Biochemist: Which surface of this Acidobacteriota thymidylate kinase does the minibinder cover?

The target sequence is MPFITFEGVEGSGKSTQVKLAAARLRARRRPVLATREPGGTRIGRILRGLLLTKGRRELDSVTEWLLFEADRRQHVLEVIRPALAAGLFVLCDRFSDATEAYQQVGRRLDRSLVGKVDALARDGIVPDLTLLYDLDPREGLARARRRGRGTVGRFEKTEIRFHEDVRRAYLRIAKRDRARVRVFDASQPAALLFRETWSALSERFGV

The starting binder is DSEAFFKQLIKLLARIKAPEVRKARRRFKREFKAAKGEEKDKVLDEMIDYLQKMLEIHGDDGYIVIGV

Folding the sequences together gives this model.
């Protein structure tokens, strides 16, 4: 069954598109699982807390990356693979492309090493389609700040330059793998963006 | 069908625990019931735009769905 990943910078609206796609699949009586990384398993929720909790605790970039990969390995084995084998569509909010964009490029980690460790974490799972919701990081951060909460994700404290590098990395991934990655303009209203999201899913998977 | 999708959107909005969202859900239910033909699609589009706005304001951490 299809494994579909949703990617983009913070505030791109990707999680809304996951919810909407899952909702329409359910409305059409298609078995579907919506999940996310990090935090798609019980252990993953603990790891998500460590990785995304704002505060004064600093994580070494290699430590951060290894925790994301550990979360992915567990998520693939416990959730993603079993759901696909059971005949479910799997919609995943971030996956390996996020590690390439944020950790490999953004944290400047070694490409060969990240590739090898991530291959282990994926355990042979590769997305059939990746939906990239491209957005100017300044707009994404502005949307995130609308929440008005004292809770800010670790990445929101990162300089605009970091997020610009992440965006460029995502677009490079899209150019490298045009068969798998479809790019959308996330500055559009959510309803128009969802029409495009659904059109891509319908065209590719006959839903 | 648009009715099945509408019900799913209402469930998504219901996860956002805020008085303004409860009020909006009642309004969308009235509007969708009254709408005919293409007007139903317009209500669905309004609900989608509203959902993203409310997730931006109130947070979207509560959407994790376990398939089993």
């Amino acid at each position: 069954m299809p494994f579909i990943t949703f990617e983009g910078v913070e505030g791109s609206g990707k999680s809304t598109q996951v919810k909407l796609a899952a909702a329409r699949l359910r409305a059409r009586r298609r078995p579907v699982l919506a999940t996310r990384e990090p935090g798609g398993t019980r252990i993953g929720r603990i790891l998500r807390g460590l990785l995304l909790t704002k505060g004064r605790r600093e994580l070494d970039s290699v430590t951060e990356w290894l925790l994301f990969e550990a979360d992915r390995r567990q998520h693939v084995l416990e959730v993603i693979r079993p759901a696909l084998a059971a005949g479910l569509f799997v919609l995943c909010d971030r996956f390996s492309d996020a590690t390439e964009a944020y950790q490999q490029v953004g944290r400047r980690l070694d490409r060969s090493l990240v590739g090898k460790v991530d291959a282990l974490a994926r355990d042979g799972i590769v997305p059939d389609l990746t939906l990239l919701y491209d957005l100017d990081p300044r707009e994404g951060l502005a949307r995130a700040r609308r929440r008005g909460r004292g809770t800010v994700g670790r990445f929101e404290k990162t300089e605009i330059r970091f997020h610009e590098d992440v965006r460029r990395a995502y677009l490079r991934i899209a150019k490298r793998d045009r068969a798998r990655v479809r790019v959308f303009d996330a500055s559009q209203p959510a309803a128009l963006l969802f029409r495009e999201t659904w059109s891509a899913l319908s065209e590719r998977f006959g839903v | 069908d648009s009715e099945a999708f509408f019900k799913q959107l209402i469930k998504l909005l219901a996860r956002i625990k805020a008085p303004e969202v409860r009020k909006a859900r009642r309004r969308f239910k009235r509007e969708f019931k009254a709408a005919k033909g293409e007007e139903k699609d317009k209500v669905l589009d309004e609900m989608i735009d509203y959902l993203q706005k409310m997730l931006e304001i109130h947070g979207d951490d509560g959407y994790i769905v376990i398939g089993v």

Structural biologist: A mostly helical one. Binder helix 1 lies against target Lys19, Ala23, Arg24, Arg26, Ala27 and Phe194. Helix 3 covers target Thr16, Leu20, Ala190 and Ala191 and reaches several arginines, and a loop follows it. Every structure and change in binding described here is computed, not measured.

Biochemist: What does Asp61→Gly do in that binder loop?

Structural biologist: It is predicted to be strongly deleterious. Asp61 only grazes target Arg48 and Arg147; glycine makes no lasting contact, and the binder shifts. Losing a negative charge near arginines, or loosening the loop, may be responsible.

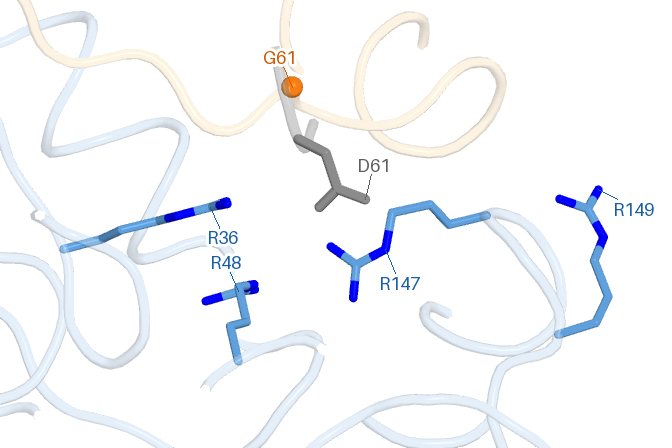
Asp61→Gly with target Arg36, Arg48, Arg147 and Arg149, showing the old side chain in gray, the new in orange and target residues in blue. The close-ups each come from a single predicted structure, whose polar contacts are dashed; the discussion ignores those that don't recur across predictions.

Biochemist: And Phe5→Gln + Asp45→Ser, in helices 1 and 3?

Structural biologist: The predicted effect is strongly negative. Phe5's packing against target Ala23, Arg24 and Phe194 disappears, as does Asp45's salt bridge to target Arg195. The binder sits differently, with Gln5 hydrogen-bonded to the backbone of target Ala86. Either loss could contribute.

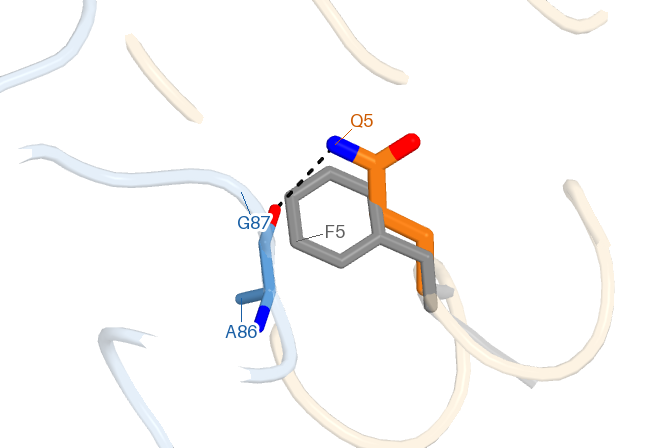
Phe5→Gln with target Ala86 and Gly87, the old binder overlaid on the new pose.

Biochemist: What about Asp1→Glu + Gln8→Glu?

Structural biologist: That is expected to enhance affinity, and the candidate becomes the parent sequence, the base for further edits. Position 1 has no steady target contact either way. In helix 1, Glu8 keeps glutamine's packing on target Ala23 and Arg26, adds Ala27, and forms a salt bridge with Arg26. That charge pair plausibly outweighs a lost backbone hydrogen bond between binder Glu56 and target Arg147, though neither edit is seen alone.

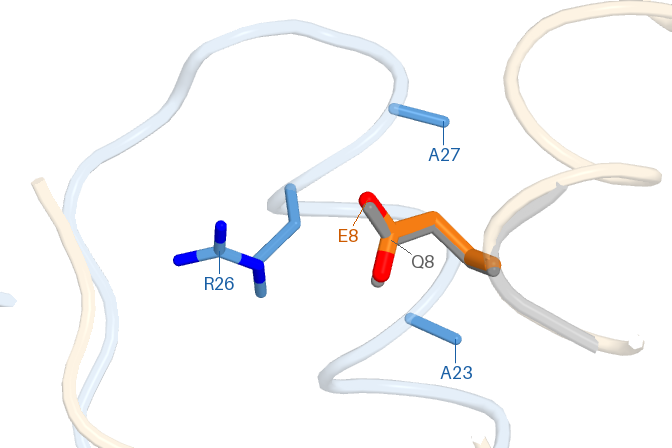
Gln8→Glu with target Ala23, Arg26 and Ala27.

Biochemist: How does Phe5→Leu fare?

Structural biologist: It is expected to reduce affinity. Leucine still meets target Ala23 and Arg24 but no longer reaches Phe194. Binder Ile48 picks up that contact, which apparently cannot replace the larger aromatic ring.

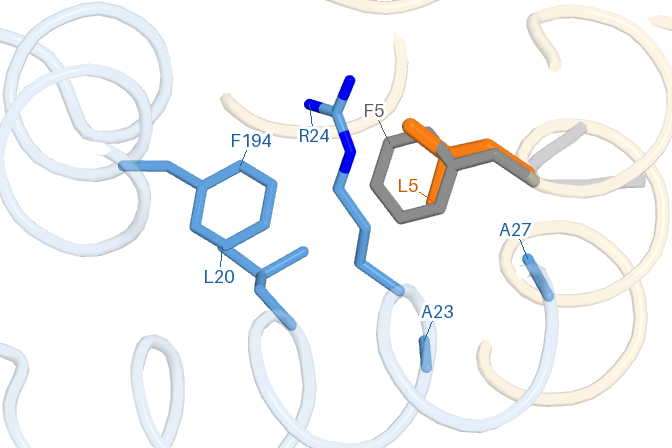
Phe5→Leu with target Leu20, Ala23, Arg24, Ala27 and Phe194.

Biochemist: And Gln52→Trp + Val65→Ile?

Structural biologist: The pair is predicted to be highly deleterious. In helix 3, Trp52 keeps glutamine's contacts with target Thr16 and Ala190 and adds Arg143. In the loop, Ile65 trades packing on target Ala34 for a backbone hydrogen bond. The contacts don't explain the loss, though tryptophan may be too bulky here.

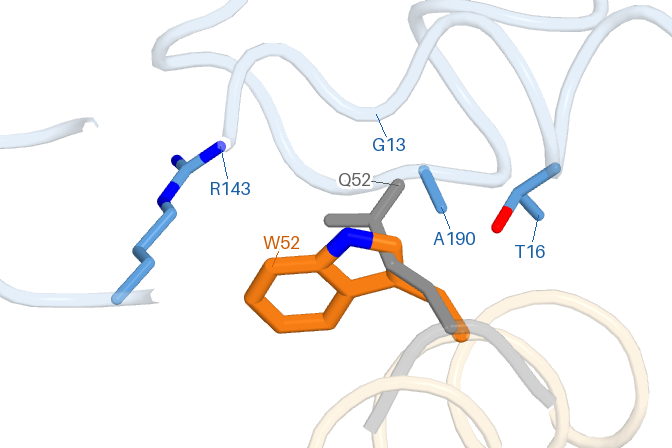
Gln52→Trp with target Gly13, Thr16, Arg143 and Ala190.

Biochemist: What happens with Leu9→His in helix 1?

Structural biologist: Predicted affinity falls sharply, and no reliable binding arrangement emerges. Leu9 only brushes target Leu20, so perhaps the more polar histidine disturbs the binder's own hydrophobic packing.

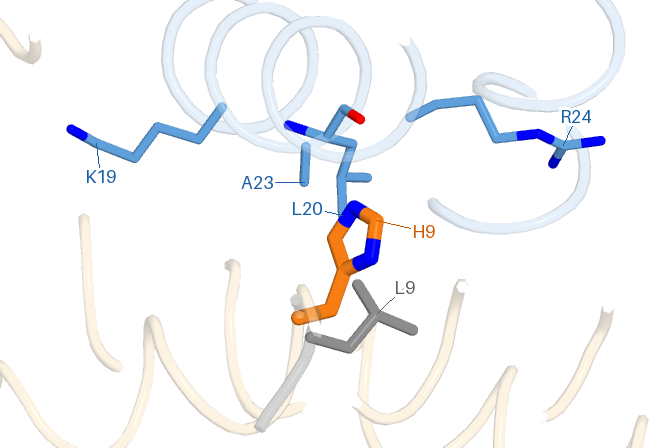
Leu9→His with target Lys19, Leu20, Ala23 and Arg24.

Biochemist: How about Asp45→Tyr + Gly62→Lys?

Structural biologist: They are predicted to be neutral, so the parent sequence stays. Tyr45 still rests on target Ala191 but loses the Arg195 salt bridge. Lys62 gives up a faint loop contact with target Arg36, and the binder shifts. The bridge seems dispensable, unless the edits offset each other.

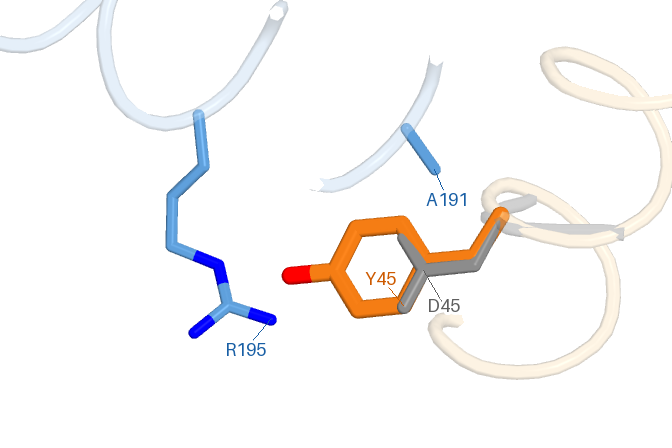
Asp45→Tyr with target Ala191 and Arg195.

Biochemist: And Gln52→Leu + Asp61→Trp?

Structural biologist: A large reduction in affinity is expected. Leu52 still touches target Thr16 and Ala190, while Trp61 lies against target Lys19, replacing a slight contact with Arg36. Both edits swap polar groups for hydrophobic bulk, and their effects cannot be separated.

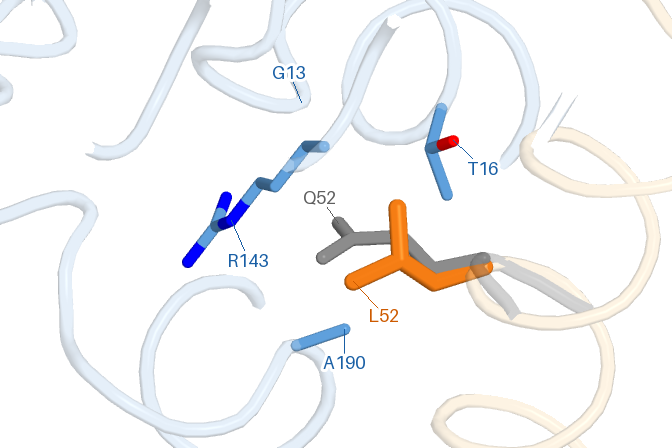
Gln52→Leu with target Gly13, Thr16, Arg143 and Ala190.

Biochemist: What does Glu56→Tyr do in helix 3?

Structural biologist: Its predicted effect is negative. Tyrosine hydrogen-bonds to the backbone of target Gly11 and Gly13 and lies against Gly11, Arg143 and Arg147, but glutamate's salt bridge with Arg146 is gone. Among these arginines, charge seems worth more than added contact.

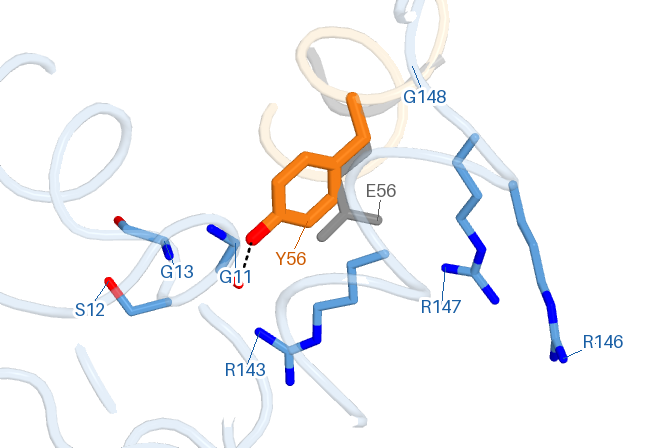
Glu56→Tyr with target Gly11, Gly13, Arg143, Arg146 and Arg147.

Biochemist: What about Asp61→Asn?

Structural biologist: It is predicted to be deleterious. Both residues just skim target Arg36, so contacts reveal little. Asparagine keeps the shape but removes the charge, suggesting that longer-range attraction to the basic surface matters, which also fits the glycine result.

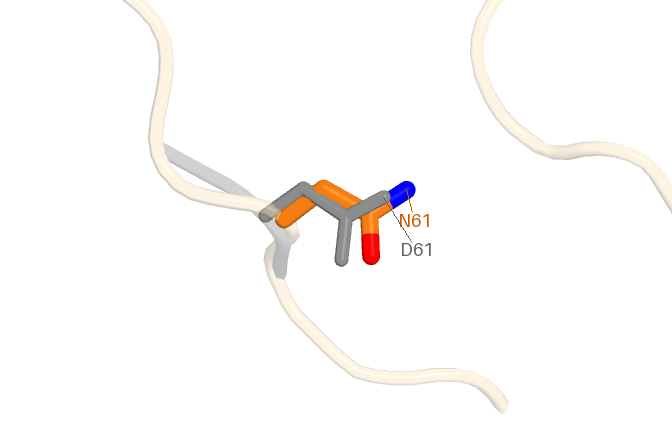
Asp61→Asn, with no target residue near enough to draw.

Biochemist: And Asp61→Asn + Ile64→Thr?

Structural biologist: Together they are expected to reduce affinity. These loop positions lose their light contacts with target Arg36 and Ala34, respectively, although binder Glu1 gains a salt bridge to target Arg28. Asn61 is unfavorable alone, and threonine does not rescue it.

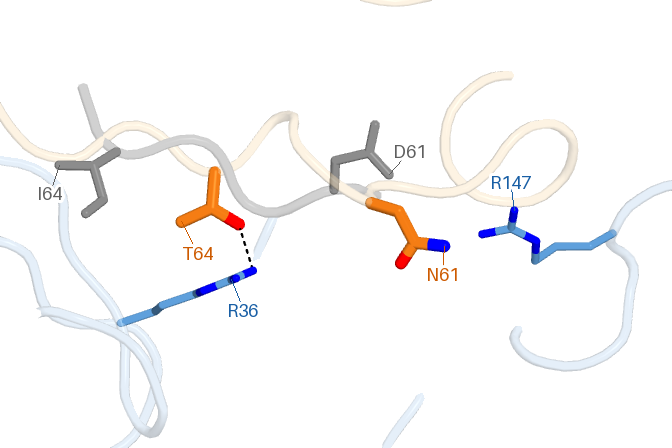
Ile64→Thr + Asp61→Asn with target Arg36 and Arg147, the old binder overlaid on the new pose.

Biochemist: How does Lys42→Glu + Val65→Ile compare?

Structural biologist: The predicted effect is negligible, and neither edit is kept. Position 42, in helix 3, has no steady target contact with either charge, and Ile65 touches target Ala34 more lightly than valine. This apparent tolerance casts suspicion on Trp52 in the earlier pairing with Ile65.

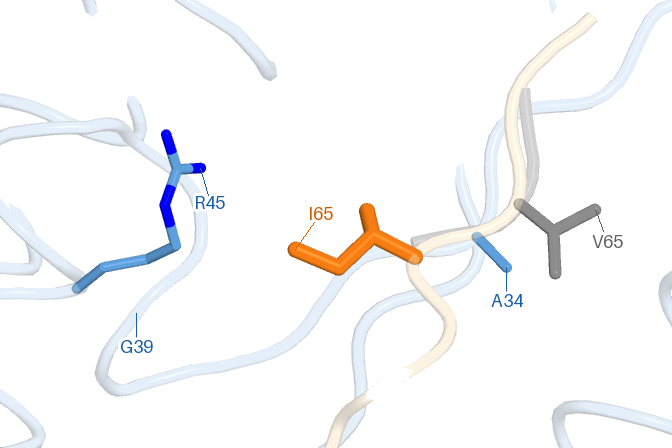
Val65→Ile with target Ala34, Gly39 and Arg45, the old binder overlaid on the new pose.

Biochemist: And Gln52→Glu?

Structural biologist: The prediction is strongly negative, with no dependable placement of the binder. Glutamine fits against target Thr16 and Ala190, where a partly buried charge could be costly. Taken with the tryptophan and leucine candidates, this suggests a need for a neutral, polar side chain of modest size.

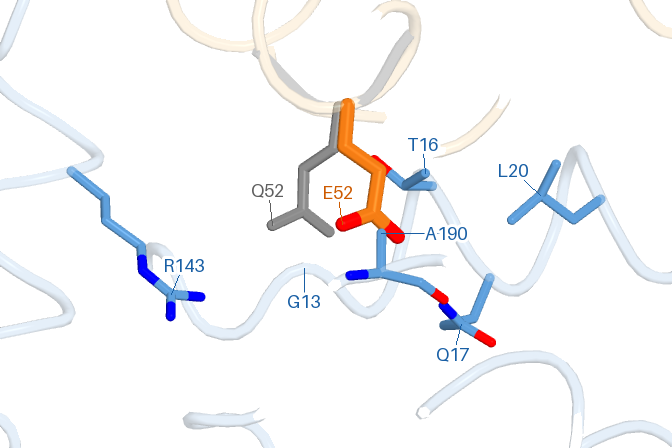
Gln52→Glu overlaid on the earlier design's pose, with target Thr16, Leu20, Arg143 and Ala190.

Biochemist: What about Tyr63→Trp in the loop?

Structural biologist: It is predicted to be beneficial, and this candidate becomes the parent sequence. Tyr63, which contacts target Arg36 and Asp93 in the starting design, only grazes Ala34 in the outgoing parent. Tryptophan instead lies against target Lys19, whose long carbon chain suits a broad ring. Binder Asp60 also meets Lys19, Leu51 reaches target Leu20, and Asp61 forms a salt bridge with target Arg48, so the loop probably settles better as a whole.

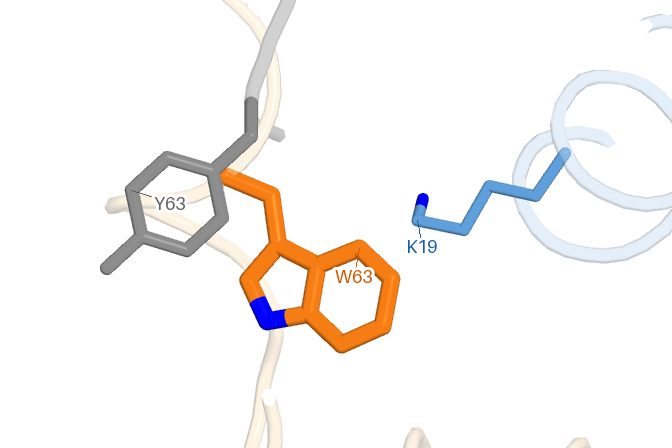
Tyr63→Trp with target Lys19.

Biochemist: And Asp49→Asn in helix 3?

Structural biologist: That is predicted to be neutral and is not carried forward. Asparagine preserves the hydrogen bonds to the backbone of target Ala190 and Ala191, although binder Leu51 loses contact with target Leu20. Hydrogen bonding appears to matter more than charge here.

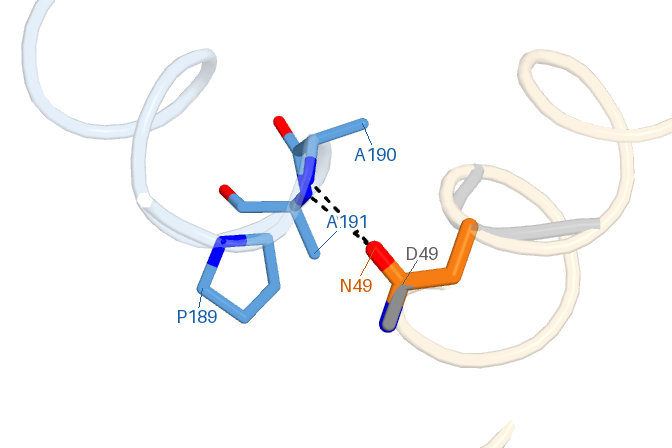
Asp49→Asn with target Pro189, Ala190 and Ala191.

Biochemist: How does Glu56→Leu + Ile64→Val fare?

Structural biologist: Affinity is expected to drop. Leu56 loses the salt bridge to target Arg146 and only brushes Arg143 and Arg147, while Val64 gains a faint contact with target Ala34. Binder Leu51 and Asp60 also lose their packing. The missing charge echoes Glu56→Tyr, but valine may contribute.

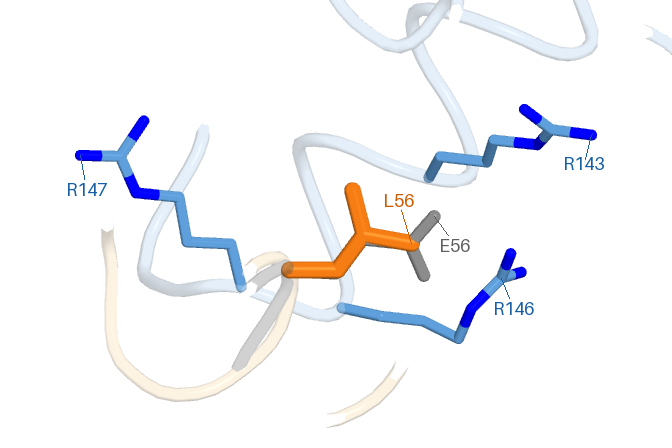
Glu56→Leu with target Arg143, Arg146 and Arg147.

Biochemist: Which design is best overall?

Structural biologist: The one carrying Asp1→Glu + Gln8→Glu + Tyr63→Trp. It is predicted to bind far better than the start, with a confidently modelled interface.

Its sequence is ESEAFFKELIKLLARIKAPEVRKARRRFKREFKAAKGEEKDKVLDEMIDYLQKMLEIHGDDGWIVIGV

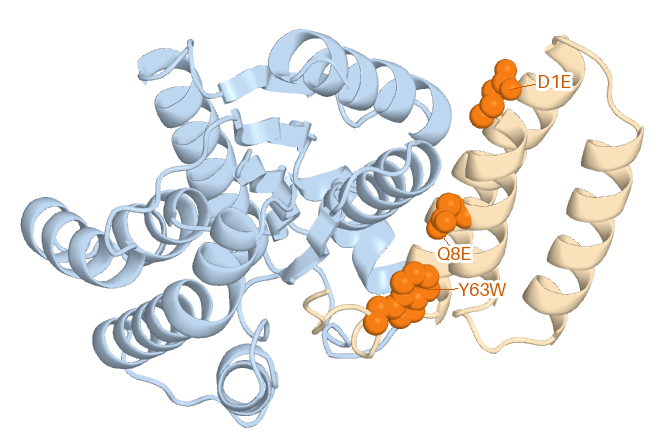
The final complex, with the target pale blue, the binder pale orange and side chains that differ from the start as orange spheres.

Biochemist: So what does this target want from a binder?

Structural biologist: The predictions favor a hydrophobic center bordered by well-placed acids. Binder Phe5 supplies a ring reaching target Phe194, and Trp63 a broad face against target Lys19. Binder Leu12, Ile48, Leu51 and Leu55 add packing around target Lys19 and Leu20, though no edit probes them.

Acids are favored at binder position 8 for target Arg26, at 56 for Arg146, and at 61 for Arg48 and Arg149; binder Asp60 also pairs with Lys19. Position 49 needs only a hydrogen-bonding group, apparently, and 45 may tolerate losing its charge. The predictions favor keeping Leu9 and the neutral amide of Gln52. They argue against shrinking Phe5, charging position 52, or giving up the acids at 56 and 61, even for extra contacts.